Fitting a minibinder to a nitroreductase surface

How does a small protein grip a surface that is both charged and greasy? This site on a nitroreductase domain-containing protein mixes arginines and lysines with aromatic rings and exposed loop backbone. Covering the rings can be favorable, but each polar group taken away from water needs a new partner.

The target sequence: MKNELFELTRRRRAVRRYQSTKIDDDIIDEIIKVGLTAPTAFKKKTVKFIVVRDKATILKIGACKIYGGSQINGADTVIVVMVDNSSEFWIEDGAIASSYLWLAAEQFNIGACWVHIRNRNGKTKTSDEEIRALLNVSGDYTVLNVMALGEKAELKKSYTENDLDYSKVEKIL

The starting minibinder, 83 residues long: GEEELKEMKEMLKEKLENGENFGFSNKITPPMPEEDFAELKRLSKIFLSGKATEETIKQILELVEKYPMAKDAYQDFKLAYEQ

This is the structural model for those sequences.
Amino acid sequence: MKNELFELTRRRRAVRRYQSTKIDDDIIDEIIKVGLTAPTAFKKKTVKFIVVRDKATILKIGACKIYGGSQINGADTVIVVMVDNSSEFWIEDGAIASSYLWLAAEQFNIGACWVHIRNRNGKTKTSDEEIRALLNVSGDYTVLNVMALGEKAELKKSYTENDLDYSKVEKIL
Amino acid sequence: GEEELKEMKEMLKEKLENGENFGFSNKITPPMPEEDFAELKRLSKIFLSGKATEETIKQILELVEKYPMAKDAYQDFKLAYEQ
């Protein structure tokens, strides 16, 4: 059976090295459209994206995470995923939206990486606090993660059948 | 033996580089102590150069198990090494 979605999902990997080429603005817009369709708990519109393409600002965002943010420095585009922190399910909402962004990027053959921000340290404050201060964002939002995007400069193997752990599947028939 | 070492290197590479699991923590993740961060950096360079021994691999695994941020730090070291 043909499964186009599976072919997409098995190709989607964390890509951390990017070419210096510019992603077409229209491709970024299409990726954002997909992210905006992500479901949320109780149909609340809890997720906000800040799309950053200014290189100086991208570098400052990278500096807000003391470990594991260096791929941000090479990104063409950074999407800061912010969620209304009054929602009980704010992490779930942001995670679903980020997964939509990641698959959309792969659809256009754009490399993407989840860079985790929640509960991570910046230079003097948490990474979330430093990013919100940098971007002048209201305290009603918390940064869950950043999606770093760029034209791929590394090849990651797609998942194969051997990577699928069917021991995590139980059927009651 | 050299076959076991190759398998251990591939296992460690998979664990460190295919980290699609980002470890969602309920707690603020503290920085690594400076000594352990420096040690992870040194061991990571040995591993990335292809010269890791079984002991190198075990030491990296111990740091990764002990510190939630060790995988993130490794990714920084790998990107720096590749440039």

Every structure and binding effect here is computed, not measured.

The binder engages mainly through a long loop and its fourth helix. The loop runs past the target's W102 and W114, follows R118 through N121, and reaches Y67. The helix lies against the target's K65 to Q71 stretch and extends to R16 and R17. Each design mutates the best sequence so far, called the parent sequence.

The first design makes M69Q in the fourth helix, and we'd expect stronger binding than at the start. Methionine rests against the target's Y67, while glutamine keeps that contact and also reaches R120. A polar amide plausibly suits the arginine's surroundings better. This becomes the parent sequence.

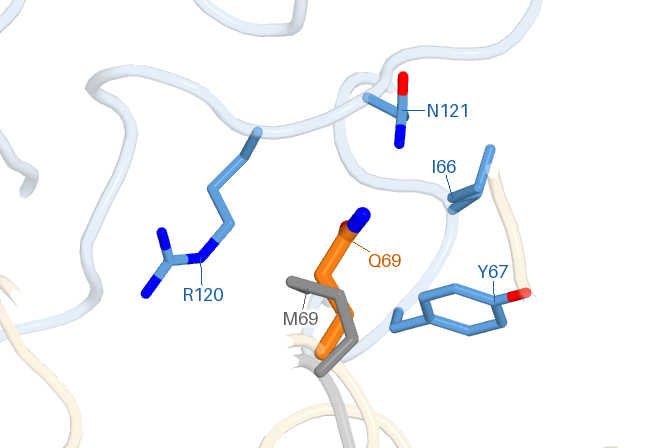
M69Q near the target's Y67 and R120, with the old side chain gray, the new one orange and target residues blue. Dashes in these pictures mark polar contacts in a single prediction; the text follows the consensus of the predictions, so the two can differ.

Next come F22L and P30S in the loop, with Q75S in the fourth helix. All told, this variant is predicted to bind more weakly. Leucine retains the target's W114 and adds W102, and position 30 stays peripheral. The short S75 gives up glutamine's packing against the target's R16 and Q71, one possible cost among the three changes.

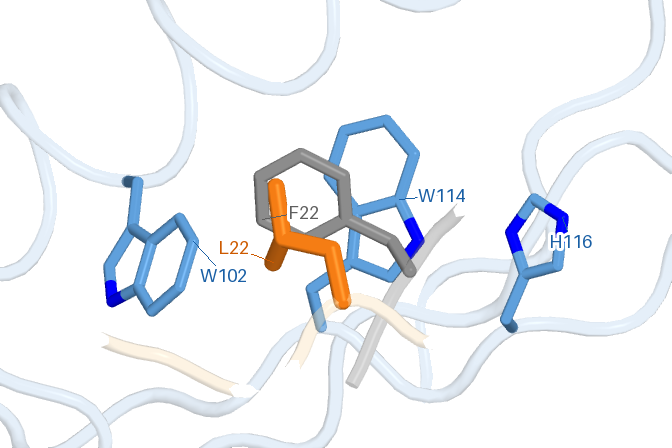
F22L beside the target's W102, W114 and H116.

Think of S25P, T29S and Q69L together as a large predicted downgrade. No reliable bound arrangement emerges, so there are no new contacts to read. In principle, proline constrains the loop and removes a backbone hydrogen-bond donor, while leucine removes the polar tip near the target's R120.

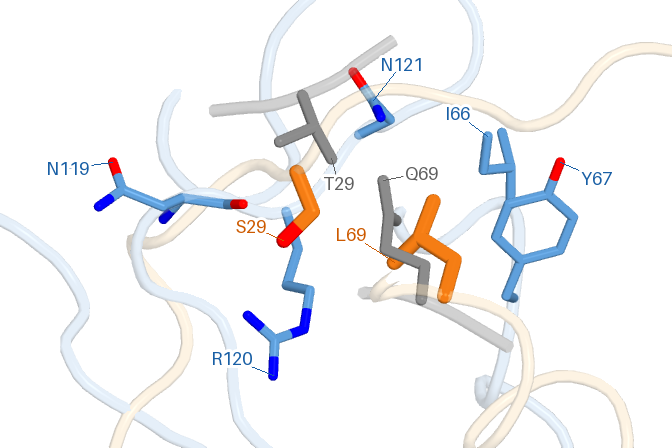
Q69L and T29S overlaid on the parent's pose, near the target's Y67, R120 and N121.

For D72Y in the fourth helix, the computed binding verdict is worse. Aspartate forms salt bridges with the target's K65 and R120, plus a backbone hydrogen bond to G68. Tyrosine lies against the target's Y67 and G68 but makes none of those bonds, suggesting that bulk cannot replace charge here.

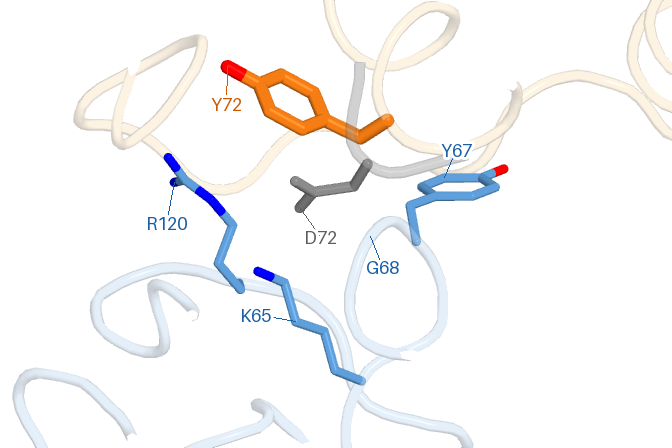
D72Y among the target's K65, Y67, G68 and R120.

With T56D, D72E and D76S, we'd expect much weaker binding than the parent's. Position 56, in the third helix, has no consistent target contact, and E72 keeps both salt bridges, though not the backbone bond. In the fourth helix, S76 loses aspartate's hydrogen bond to the target's S70 backbone and its packing on G68. Serine may be too small for this loop, but its effect is not isolated.

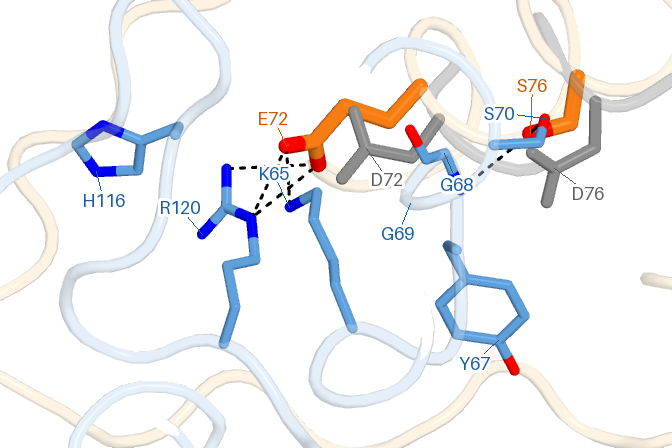
D72E and D76S with the target's K65, G68, S70 and R120.

D72G, all told, weakens predicted binding. Glycine preserves the backbone bond to the target's G68 but has no side chain for K65, R120 or Y67. The backbone bond alone is apparently not enough.

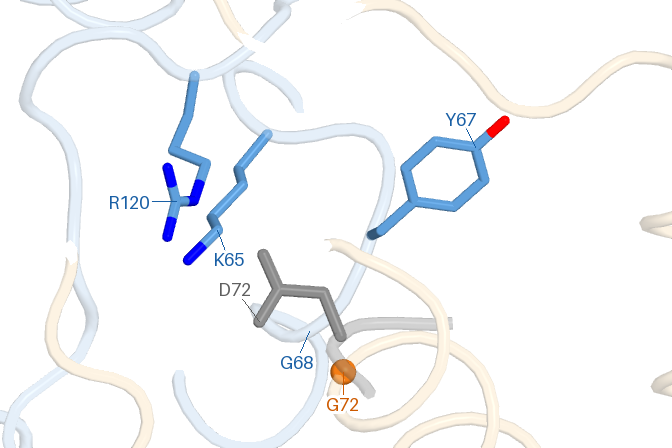
D72G facing the target's K65, Y67, G68 and R120.

The combination N21F, N26E and D76N amounts to a large modelled downgrade. The contacts do not explain it neatly: F21 gains both target tryptophans, E26 keeps a backbone bond to the target's N119, and N76 adds hydrogen bonding. However, the binder's F22 and P31 lose the target's W114 and I66, respectively. A neutral amide may also accept hydrogen bonds less strongly than aspartate does.

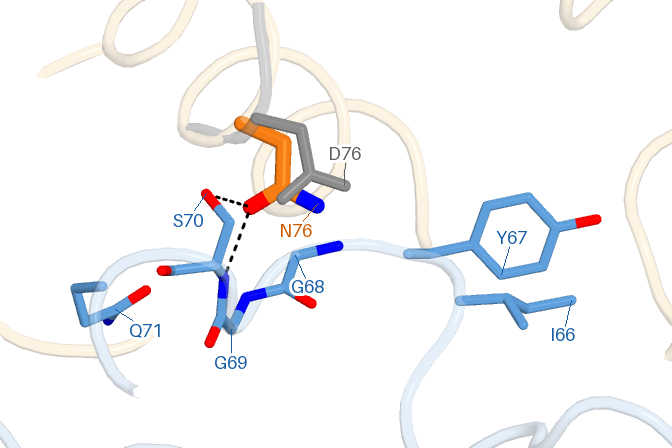
D76N against the target's G68, G69 and S70.

The predicted verdict on N26S, K27A and D72N is that binding worsens sharply. The two loop positions keep their modest contacts with the target's N119. N72 resembles aspartate in shape but loses both salt bridges and the backbone bond, again pointing to a need for negative charge.

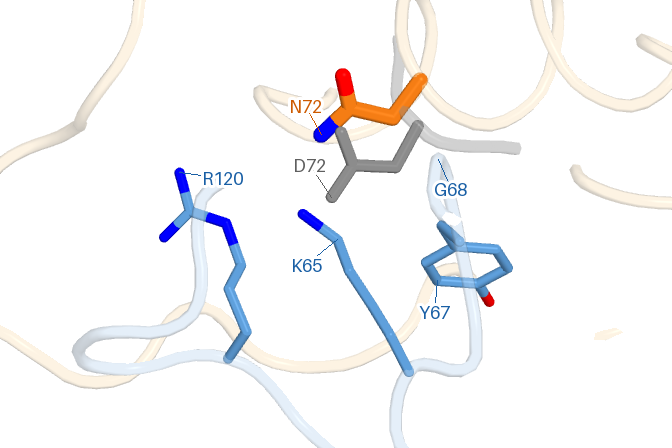
D72N with the target's K65, Y67, G68 and R120.

For F22Y, S25N and Q69M, we'd expect weaker binding than the parent's. Y22 stays on the target's W114 and adds a backbone bond to H116, while N25 gains backbone bonds to the target's R118 and N119. Restoring methionine loses the contact with the target's R120, which may outweigh those additions.

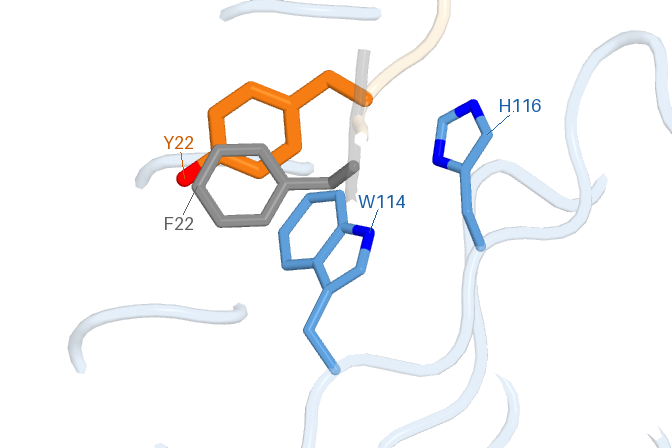
F22Y next to the target's W114 and H116.

Taken together, P30S, P31I and F37M make predicted binding far weaker. The variant cannot be placed on the target with confidence. In the parent, P31 nestles against the target's I66 and N121, and the second helix's F37 meets the target's Y67. Replacing two prolines may loosen the loop just as that aromatic support disappears.

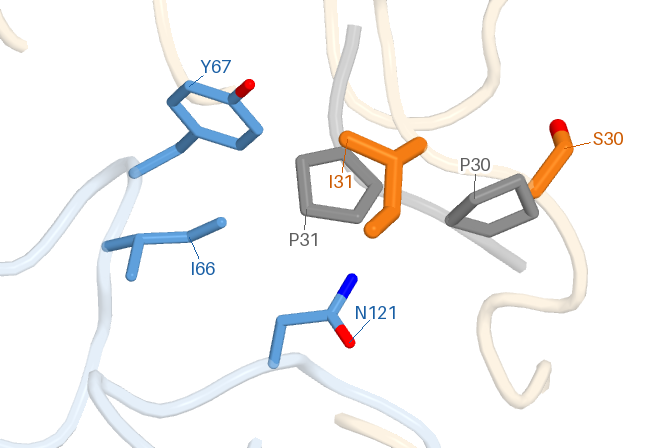
P31I and P30S superimposed on the parent's pose, by the target's I66, Y67 and N121.

Think of the loop mutation F24E as about neutral for predicted binding. Phenylalanine only grazes the target's R120, whereas glutamate forms a salt bridge with it. The cost of stripping water from the charges may cancel the gain. The parent sequence still carries only M69Q.

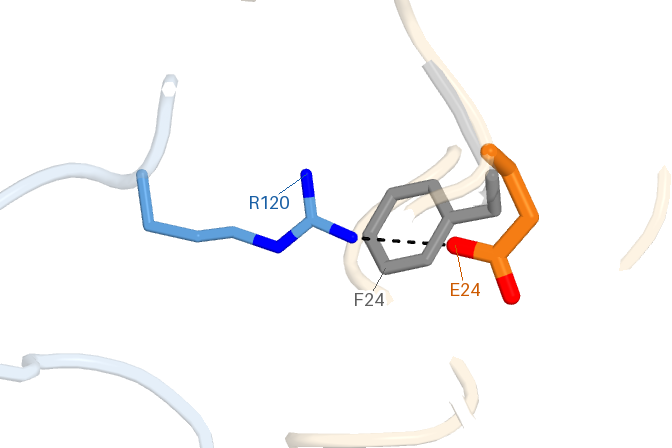
F24E beside the target's R120.

For E17Q, K27T and D76N, the computed verdict is much worse binding. In the first helix, Q17 loses a backbone bond to the target's R16, while position 27 remains marginal. N76 again adds hydrogen bonding as the binder's P31 loses packing. Two poor designs now share D76N, casting suspicion on it without isolating it.

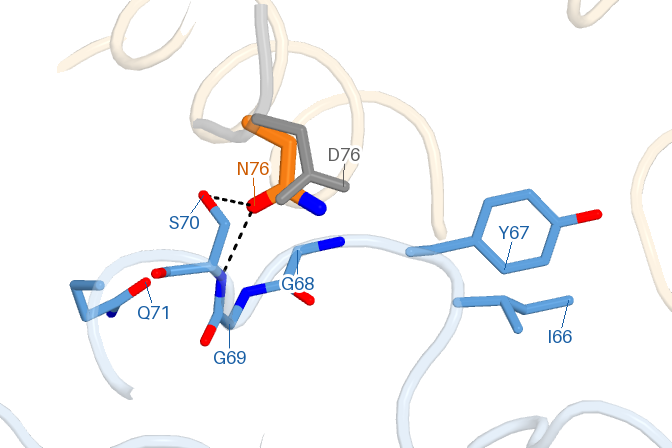
D76N alongside the target's I66 through Q71.

With E20M, N26D and P33S in the loop, we'd expect stronger binding than the parent's. Position 20 trades a salt bridge with the target's R12 for packing against W102 and W114. D26 only brushes the target's R118 and N119, and S33 makes no lasting contact. Flexible, nonpolar methionine covering two rings is the likeliest explanation, though all three mutations enter the new parent sequence together.

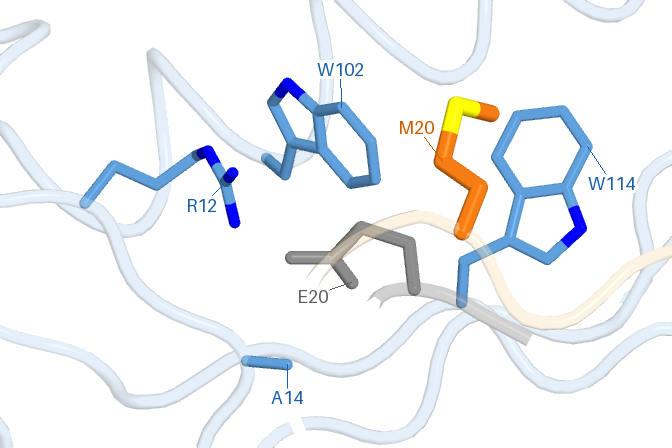
E20M with the target's R12, A14, W102 and W114.

Q69E, D72E and L79F all alter the fourth helix, and overall the variant is predicted to bind more strongly. E69 keeps its packing and adds hydrogen bonds to the target's N121. E72 retains both salt bridges and the backbone bond. F79 covers the target's R17, S70 and Q71, as leucine does, and adds R16. Extra negative charge and a broad ring both plausibly suit this arginine-rich surface. All three join the parent sequence.

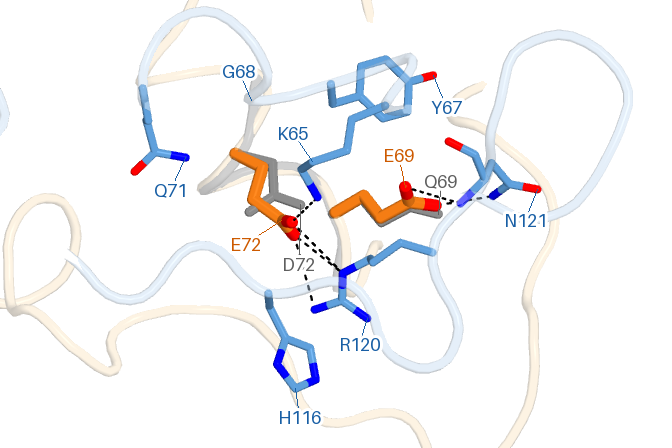
D72E and Q69E near the target's K65, Y67, R120 and N121.

Consider P30S, P31K and F79L a large downgrade to expected binding. No dependable pose emerges. Lysine replaces a proline that fits against the target's I66, Y67 and N121, bringing positive charge to an already positive site, while leucine removes the ring beside R16. Either could hurt, as could losing the binder's P30.

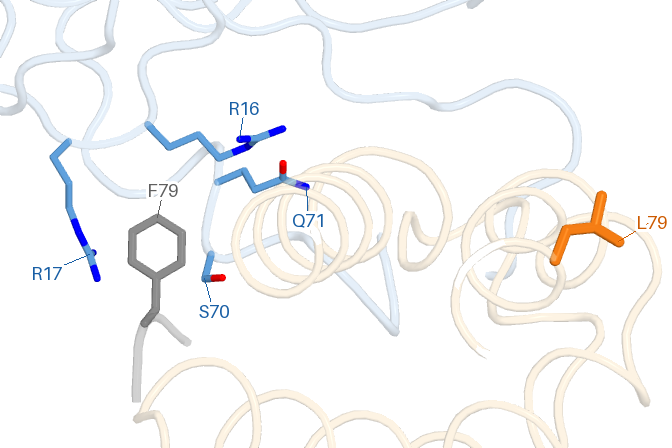
F79L mapped onto the parent's pose, with the target's R16, R17, S70 and Q71.

The modelled verdict for F22N, D26Y and I28Q is far weaker binding. N22 leaves the target's W114 and H116, and Y26 loses a backbone bond to the target's N119. Q28 gains hydrogen bonds but gives up isoleucine's packing on the target's R120 and N121. New polar bonds seem a poor exchange for the loop's nonpolar contacts.

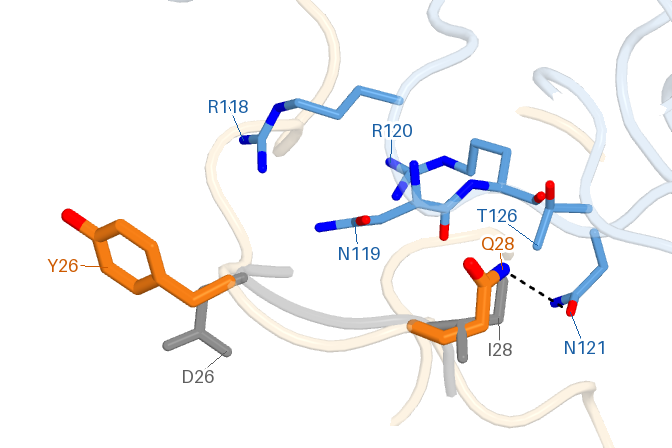
I28Q and D26Y along the target's R118 through N121 and T126.

For F22R alone, we'd expect binding far weaker than the parent's. Phenylalanine sits against the target's W114 and H116, whereas arginine finds no stable partner, and the binder's nearby N18 and G23 lose backbone bonds. Lost ring packing and repulsion from target arginines probably both contribute.

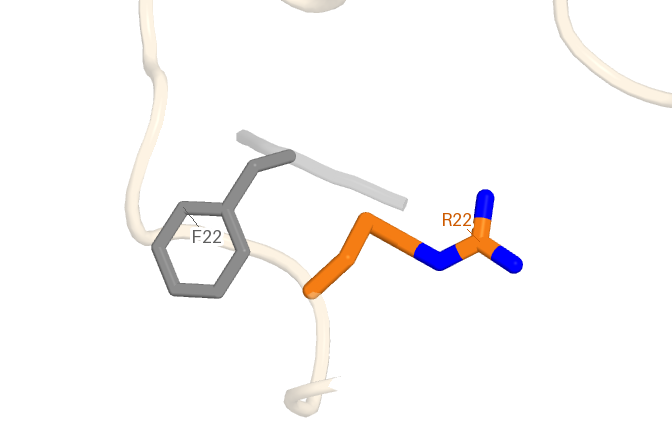
F22R, with the parent binder overlaid on the variant's pose and no target residue near enough to draw.

The best design carries E20M, N26D, P33S, M69E, D72E and L79F relative to the start. It has a confidently modelled interface and is predicted to bind far better.

Its sequence: GEEELKEMKEMLKEKLENGMNFGFSDKITPPMSEEDFAELKRLSKIFLSGKATEETIKQILELVEKYPEAKEAYQDFKFAYEQ

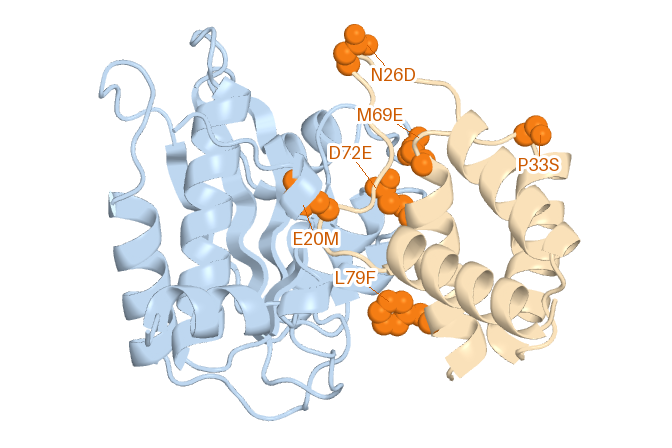
The whole final complex, with the target pale blue, the binder pale orange and side chains changed from the start as orange spheres.

In the binder's fourth helix, the predictions favor an acid at 72, either aspartate or glutamate, to bridge the target's K65 and R120. They favor glutamine or glutamate at binder position 69, near the target's R120 and N121. On evidence from combined mutations only, they also favor keeping D76 against the target's G68 to S70 backbone and placing F79 beside the target's R16 and R17.

In the binder's loop, they favor nonpolar M20 and F22 over the target's tryptophans and, less certainly, retaining I28, P30 and P31, with F37 nearby supporting the target's Y67. They disfavor neutralizing 72 or 76, putting arginine or asparagine at 22, and replacing both prolines. An added hydrogen bond or salt bridge does not by itself promise better predicted binding, especially when existing packing is lost.